# Tuning a nanobody against a Selenomonas GNAT acetyltransferase

The target, a GNAT family acetyltransferase from Selenomonas (possibly just one domain): MPKKELIYLRPAEYADAMLLFQWRNDRETRANSLHGEKIVYEDHVRWLKSVLGTEKAKHFYILMVNNMPTGQIRLSIDQETALISYSIDVRFRARGYGRLILQMMEDKLGEENEHLHLVGYVKKENIASRRAFIALKYTEYSENDLLRYEKRIGIAGRPRE

The starting nanobody: QVQLQESGGGLVQTGGSLRLSCKASGRTSIIKNMAWSRQAPGKQREFVASINLNSGSTYYSGSVKGRFTVSRDNAKETVYLQMNDLKPEDSAVYYCAAGLHNDDYVFEEDLLYWGRGTQVTVSS

The predicted pose of the binder on its target:
């Protein structure tokens, strides 16, 4: 029988610190060489602890594809507005996983009955991310030299448990 | 639209002080963090200090900790960098930047809006 692809989101954990650090460095074109790798990693670990120990961890996930961590997505929530931050491991780019991780986050919010105004900011040269948001029917706006993508999820006014 | 305008740069002697200001305008309600970075000729831009506009939490690079203080005046939508005990190696163009994550710690990659910069020159 053909092997079924196993795809799911799992919560980010402290054990993901080095993985998330590597993905952060992939997004930055230049490493901070002035303080060395250990100093930058310690700042990253401090940040991760500050997120995972609080309510901010509620919407912070790792995308797993056949038991391989493939990307991350996090929502930074202010009232009903949720700022999307996501990234895909460079080895898995151009395979539709950016669209998939966004869709899976939306599905999870729907299952949890969350009503959020999702917002993503994308540099104009990041064609892959622009295509992912467009494919998921986000509304595009111009914002300075960025593109802002918006989509409302959930039922307004629903009481929160 | 968000715009950031730095001011307060100039020439100062070693051991002196300067105070930089950064005024935000436009859609400022979305800004959760503001930061200062600097770039000397021939060097990479480096983080100097940051402040979370909601919590007031601050962070400093090791090279400026104890000498520089970042502060905010949310009513004026302005952030300040008080620079004391200035050294020639502090000479740089100083940039104000803003980010949208409500995290107490901010990375330079997460800063979406940048000012044009203000020159600080520290003479021997």
């Amino acid at each position: 029988m053909p092997k079924k692809e196993l795809i799911y989101l799992r919560p980010a954990e402290y054990a993901d610190a080095m993985l998330l650090f590597q993905w952060r460095n992939d997004r930055e074109t230049r490493a901070n060489s002035l303080h060395g790798e250990k100093i930058v990693y310690e700042d990253h670990v401090r940040w991760l602890k500050s997120v995972l120990g609080t309510e901010k961890a509620k919407h912070f996930y790792i995308l797993m594809v056949n038991n391989m961590p493939t990307g991350q997505i996090r929502l930074s929530i202010d009232q009903e507005t949720a700022l999307i931050s996501y990234s895909i491991d460079v080895r898995f780019r151009a395979r539709g996983y950016g669209r998939l991780i966004l869709q899976m986050m939306e599905d999870k919010l729907g299952e949890e009955n969350e009503h959020l105004h999702l917002v993503g900011y994308v540099k104009k040269e990041n064609i892959a991310s622009r295509r992912a948001f467009i494919a998921l029917k986000y509304t595009e706006y111009s914002e300075n030299d960025l593109l802002r993508y918006e989509k409302r999820i959930g039922i307004a006014g629903r009481p929160r448990e | 639209q968000v715009q950031l305008q730095e001011s307060g740069g100039g020439l100062v002697q070693t051991g002196g002080s300067l105070r930089l200001s950064c005024k935000a305008s436009g859609r400022t309600s979305i800004i959760k963090n503001m930061a200062w970075s600097r770039q000397a000729p021939g060097k990479q831009r480096e983080f100097v200090a940051s402040i979370n506009l909601n919590s007031g939490s601050t962070y400093y690079s090791g090279s400026v900790k104890g000498r520089f203080t970042v502060s905010r005046d949310n009513a004026k939508e302005t952030v300040y960098l008080q620079m004391n005990d200035l050294k020639p190696e502090d000479s740089a163009v100083y940039y104000c930047a803003a980010g949208l994550h409500n995290d107490d710690y901010v990375f330079e990659e997460d800063l979406l809006y940048w000012g044009r910069g203000t020159q600080v020159t520290v003479s021997s």

The site has a helical side, with target R24, R27, D43, R46 and W47, and a strand side, with target R74, L83, Y121, E143 and L146. The nanobody reaches across both, mostly with CDR3. Numbering is sequential along each chain, without an antibody scheme. All structures and binding effects here are inferred by computation, and none is an experimental observation. Each round is compared with the working design, meaning the best so far.

## CDR1 and the charged contacts

Round 1 is I30->V, at a CDR1 residue that only grazes target Y121 and E143. The score is essentially level, so the starting sequence remains the working design. V30 has no lasting contact, while binder R27 picks up packing on target E143. The lost methyl group was probably contributing little.

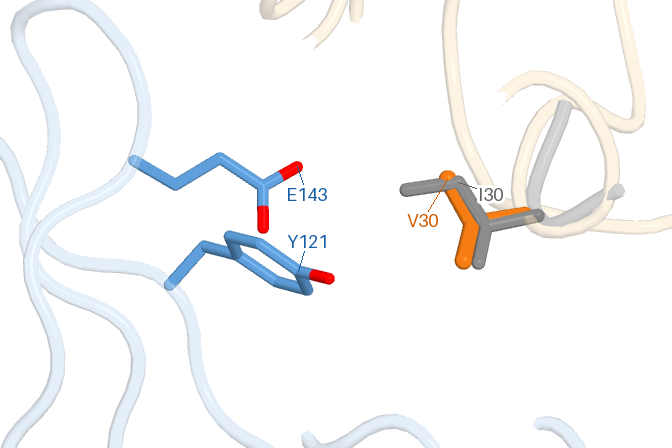
I30->V near target Y121 and E143, with the old side chain gray, the new one orange and target residues blue. In every panel, a dashed line is a polar contact in that particular model; the text goes by what most predictions agree on, which may be fewer bonds.

Round 2 tries D103->H/L112->I in CDR3. D103 forms a salt bridge with target R74 and both packs against and hydrogen-bonds to target W47, while L112 rests on target Y121 and L146. The pair is predicted to bind far worse and is dropped. No reliable pose emerges. Histidine gives up the negative charge and isoleucine branches closer to the backbone, and either could be responsible.

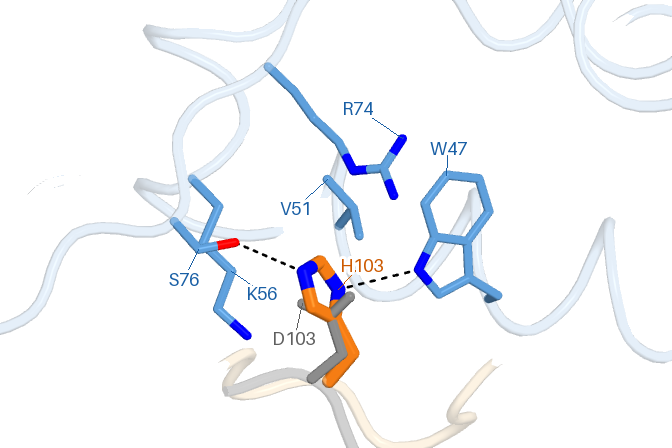
D103->H with target W47, V51, K56, R74 and S76.

Round 3 is R27->E/E109->W. Binder R27, in CDR1, pairs with target E143 but also lies near the positive target R148. E109, in CDR3, forms salt bridges with target R24 and R27, close to the negative target E28. This variant is far inferior by the score, and its placement is uncertain. Relieving those repulsions apparently cannot pay for removing the salt bridges, though the two replacements cannot be judged separately.

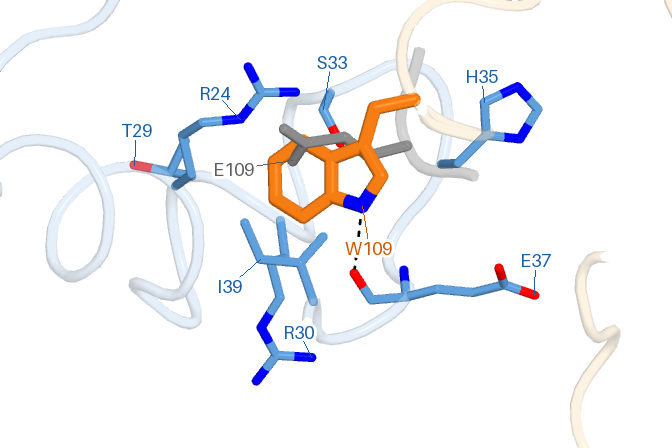
E109->W among target R24, R30, H35, E37 and I39.

## The aromatic contacts and the flanks of CDR3

Round 4 makes Y105->G, where the tyrosine lies against target D43 and W47 and hydrogen-bonds to D43. This is predicted to destabilize the complex severely, and no dependable pose is found. Glycine likely leaves W47 less covered and makes the loop more flexible.

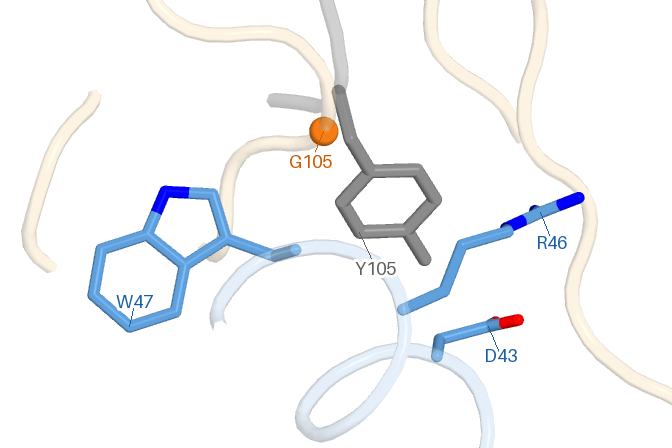
Y105->G beside target D43, R46 and W47.

Round 5 is Y113->N at the end of CDR3, where the ring sits on target E143 and N144 and the residue hydrogen-bonds to E143. The design is predicted to bind much worse. N113 merely brushes N144. Binder V2 also loses its backbone hydrogen bond to target N144, and binder R27 its salt bridge to target E143, which suggests that the ring organizes this whole corner.

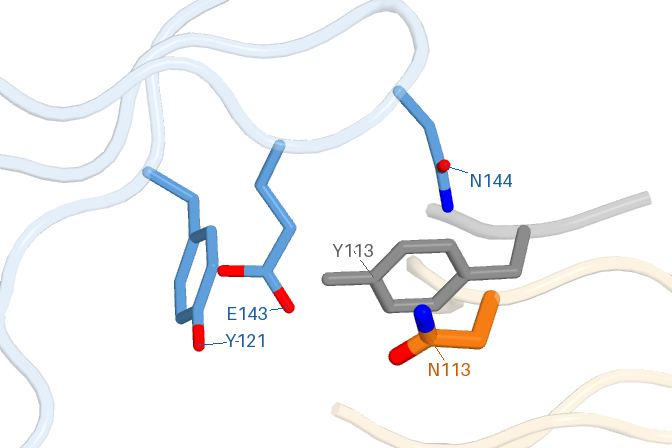
Y113->N near target Y121, E143 and N144.

Round 6 uses D103->Q/L112->V, changing the partner of target R74 and W47 along with the leucine on target Y121 and L146. By the score it is far inferior, and no clear binding arrangement results. Glutamine can hydrogen-bond but cannot form a salt bridge, and valine has less reach than leucine. Both are plausible costs.

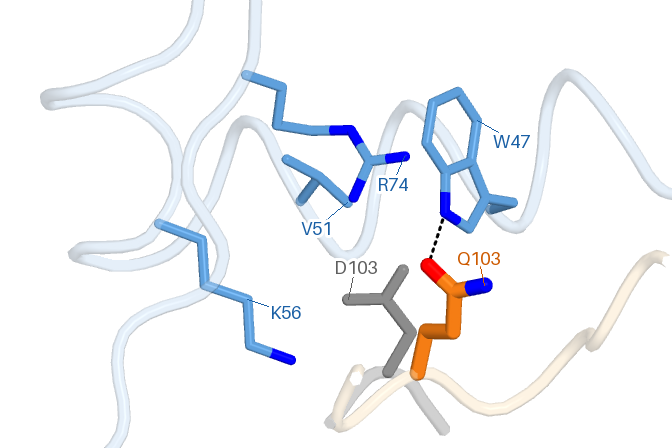
D103->Q with target W47, V51, K56 and R74.

Round 7 tests L100->S, early in CDR3, where leucine packs against target L83 and Y121. A large destabilization of the complex is predicted, with no trustworthy pose. A small polar side chain probably cannot cover this hydrophobic patch on the strands.

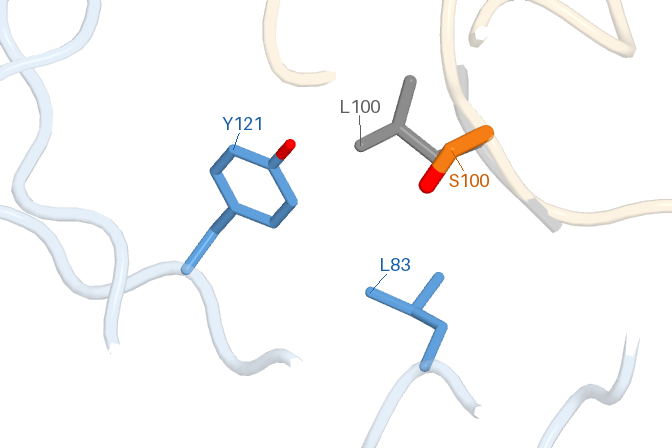
L100->S by target L83 and Y121, with the variant overlaid on the earlier design's pose.

Round 8 combines L100->V/N102->Y. Besides the leucine on target L83 and Y121, this changes a CDR3 asparagine whose backbone hydrogen-bonds to target K56. The variant is predicted to bind far worse and cannot be placed with confidence. Valine may be too short despite being hydrophobic, or tyrosine may disturb the loop shape that presents that backbone.

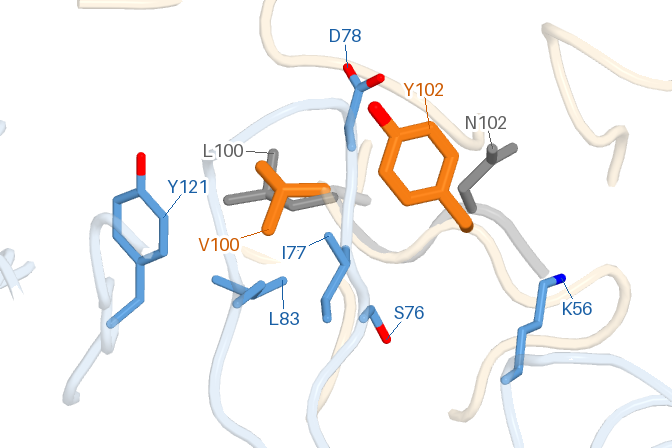
L100->V/N102->Y with target K56, S76, D78, L83 and Y121.

Round 9 is N102->F/F107->A. N102 supplies the backbone bond to target K56, and F107 nestles among target R24, D43, H44 and W47. The result is greatly inferior by the score, with the pose unresolved. Removing such a well-surrounded ring looks costly, but the replacement at 102 could contribute too.

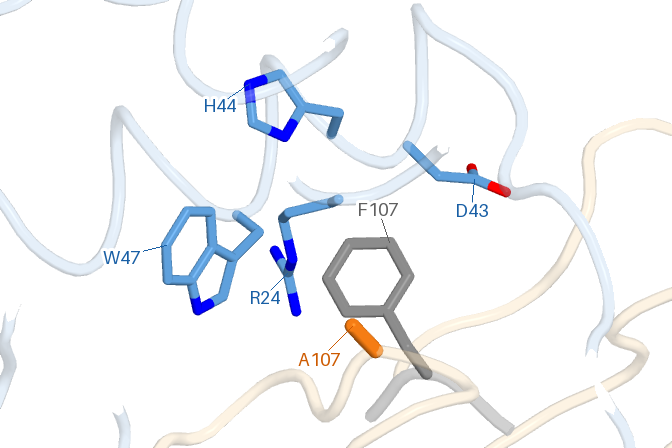
F107->A among target R24, D43, H44 and W47.

## The strand face and neighbouring polar sites

Round 10 brings R27->K/L112->K, at the binder arginine paired with target E143 and the leucine covering target Y121 and L146. It is predicted to bind worse and is not kept. K27 loses the salt bridge yet stays near the like charge of target R148. K112 hardly reaches L146, and binder E109 stops packing on target R24. Keeping a positive charge at 27 is not enough to preserve its ion pair here, and lysine seems a poor cover for the patch at 112.

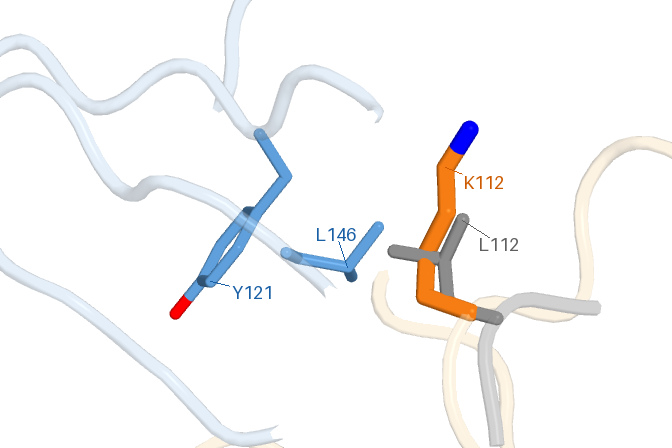
L112->K next to target Y121 and L146.

Round 11 is K32->R/D104->Y. K32, in CDR1, packs and forms a salt bridge with target D78, whereas D104, in CDR3, only skims target K56. Together they are predicted to destabilize the complex heavily, and the pose becomes uncertain. The old contacts do not readily explain this, since arginine keeps the charge and D104 touches so little.

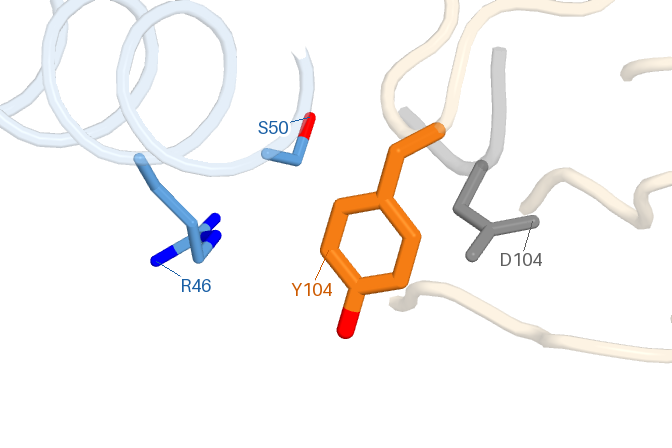
D104->Y near target R46 and S50, with the variant overlaid on the earlier design's pose.

Round 12 tries L100->Y/D110->E, at the leucine on target L83 and Y121 and a CDR3 aspartate that forms a salt bridge with target R24. Binding is predicted to be much worse, with no credible pose. Both side chains grow, so crowding is possible at either site.

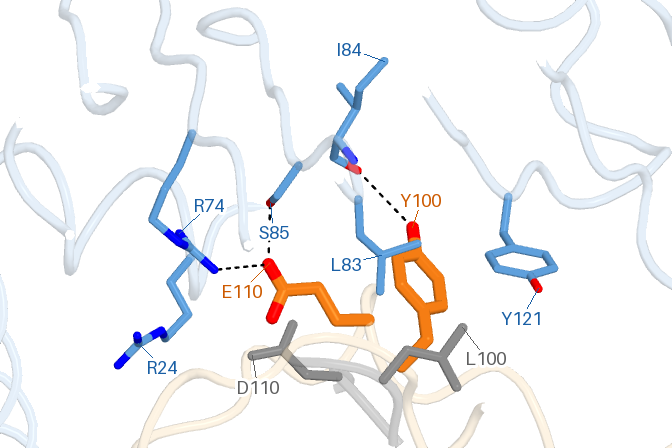
L100->Y/D110->E with target R24, R74, L83, S85 and Y121.

Round 13 makes N102->D/Y105->N, changing the backbone partner of target K56 and the tyrosine on target D43 and W47. The score puts it far below the working design, and its position on the target is unclear. As with glycine, lost hydrophobic bulk at 105 is a likely factor. Position 102 has changed only in pairs, so its own tolerance is unknown.

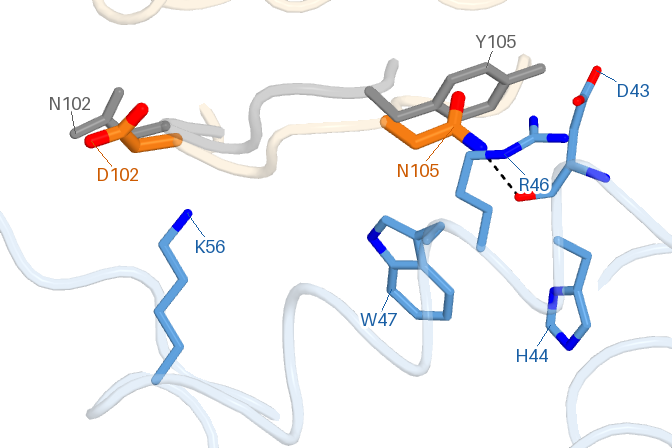
N102->D/Y105->N with target D43, H44, R46, W47 and K56.

Round 14 is L112->D, this time changing only the leucine on target Y121 and L146. It is predicted to destabilize the complex strongly and gives no convincing pose. Burying a carboxylate against nonpolar side chains is probably expensive, which fits the idea that this spot needs leucine-like packing.

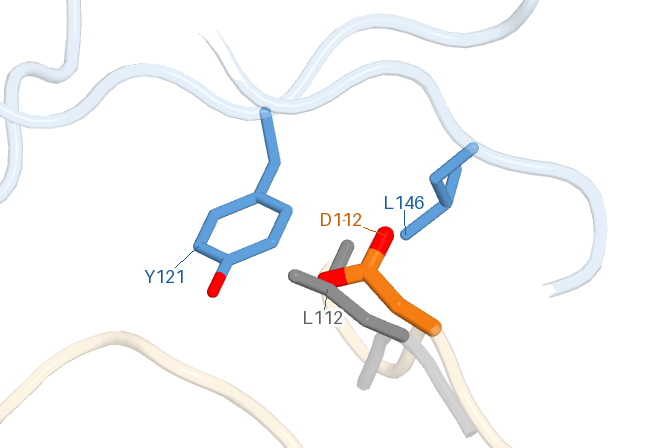
L112->D next to target Y121 and L146.

## The rim and the helical face

Round 15 is I30->Q/Y59->N. I30 lightly touches target Y121 and E143, and Y59, in CDR2, lightly touches target R46. The pair is predicted to bind better and becomes the working design. Q30 hydrogen-bonds to target Y121 and R148, while N59 has no steady partner. Binder framework residue Q44 gains packing on target H35, the backbone of binder E109 bonds to target E28, and binder Y105 stops packing on target D43. A longer polar side chain at 30 plausibly suits this polar edge, but neither replacement is tested alone.

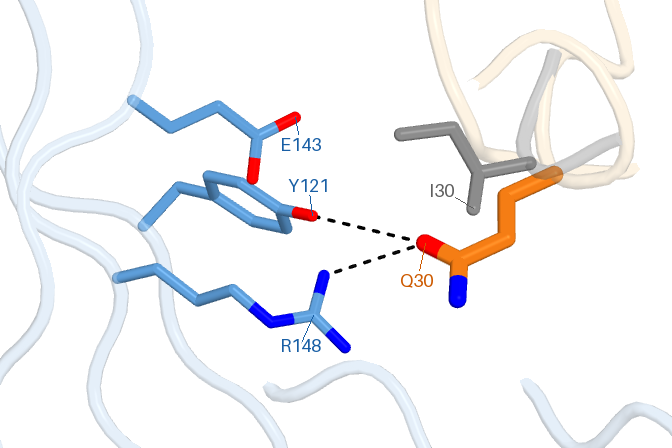
I30->Q with target Y121, E143 and R148.

Round 16 applies D110->E alone to the new working design, lengthening the acid that pairs with target R24. It is far inferior by the score and is discarded. The salt bridge survives, but binder Q44 leaves target H35, binder H101 loses its hydrogen bond to target S76, and the backbone bond from binder E109 to target E28 disappears. The extra methylene may shift the nanobody, preserving one contact at the expense of others.

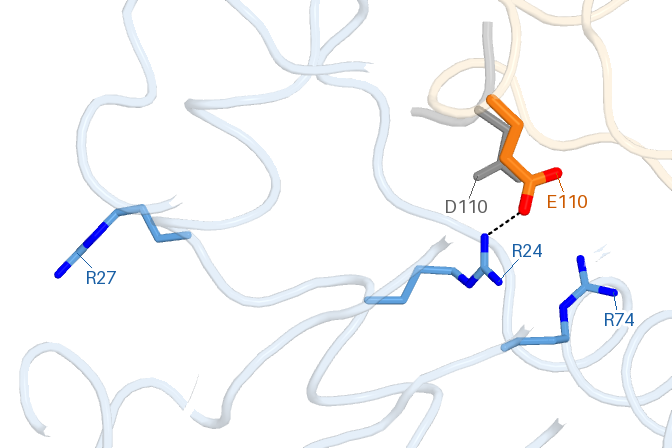
D110->E near target R24, R27 and R74.

Round 17 is Y105->I. In the working design this tyrosine now packs on target R46 and W47 and hydrogen-bonds to R46. The replacement is predicted to stabilize the complex and is kept. I105 retains packing on both residues without the hydrogen bond. Binder Q44 gains packing on target G36, binder E108 is no longer close to the like charge of target E28, and binder E109 loses its backbone bond to E28. Taken with the glycine and asparagine variants, this suggests that 105 needs hydrophobic bulk more than a ring or hydroxyl.

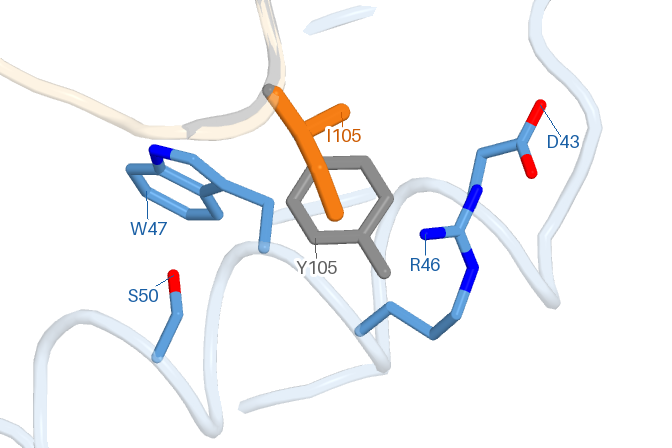
Y105->I with target D43, R46, W47 and S50.

## The interface as a whole

The best design overall carries I30->Q/Y59->N/Y105->I: QVQLQESGGGLVQTGGSLRLSCKASGRTSQIKNMAWSRQAPGKQREFVASINLNSGSTNYSGSVKGRFTVSRDNAKETVYLQMNDLKPEDSAVYYCAAGLHNDDIVFEEDLLYWGRGTQVTVSS

It is predicted to bind far better than the start, with a confidently modelled interface. In this model N59 hydrogen-bonds to target R46, while Q30 is no longer among the steady contacts, another reason not to credit either alone.

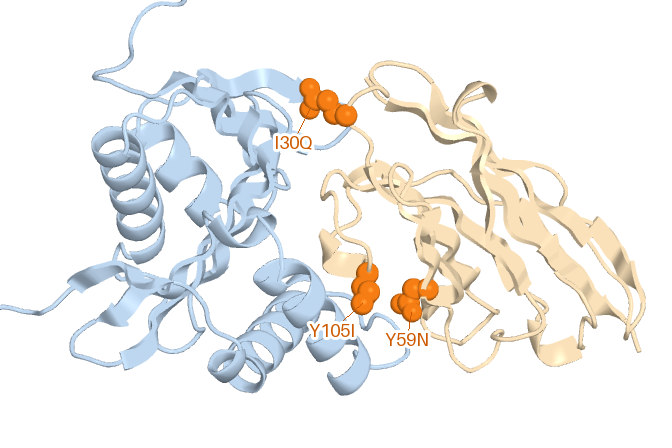
The final complex, with the target pale blue, the binder pale orange and side chains that differ from the start as orange spheres.

The predictions favor hydrophobic cover on both sides of the site. On the strands, that means binder L100 against target L83 and Y121, binder L112 against target Y121 and L146, and binder Y113 over target E143 and N144. On the helices, it means a substantial nonpolar side chain at binder 105, with isoleucine the best tried, and binder F107 beside target W47.

Around these, the models favor matched charges: binder D103 with target R74, binder E109 and D110 with the target R24 and R27 cluster, binder R27 with target E143, and binder K32 with target D78. Apart from D110, the evidence for these, and for F107, comes from paired replacements. The lightly engaged binder positions 30 and 59 accept polar amides together.

The predictions argue against small polar residues at 100 or 113, charge at 112, glycine at 105, and lengthening the acid at 110, even when its salt bridge is preserved.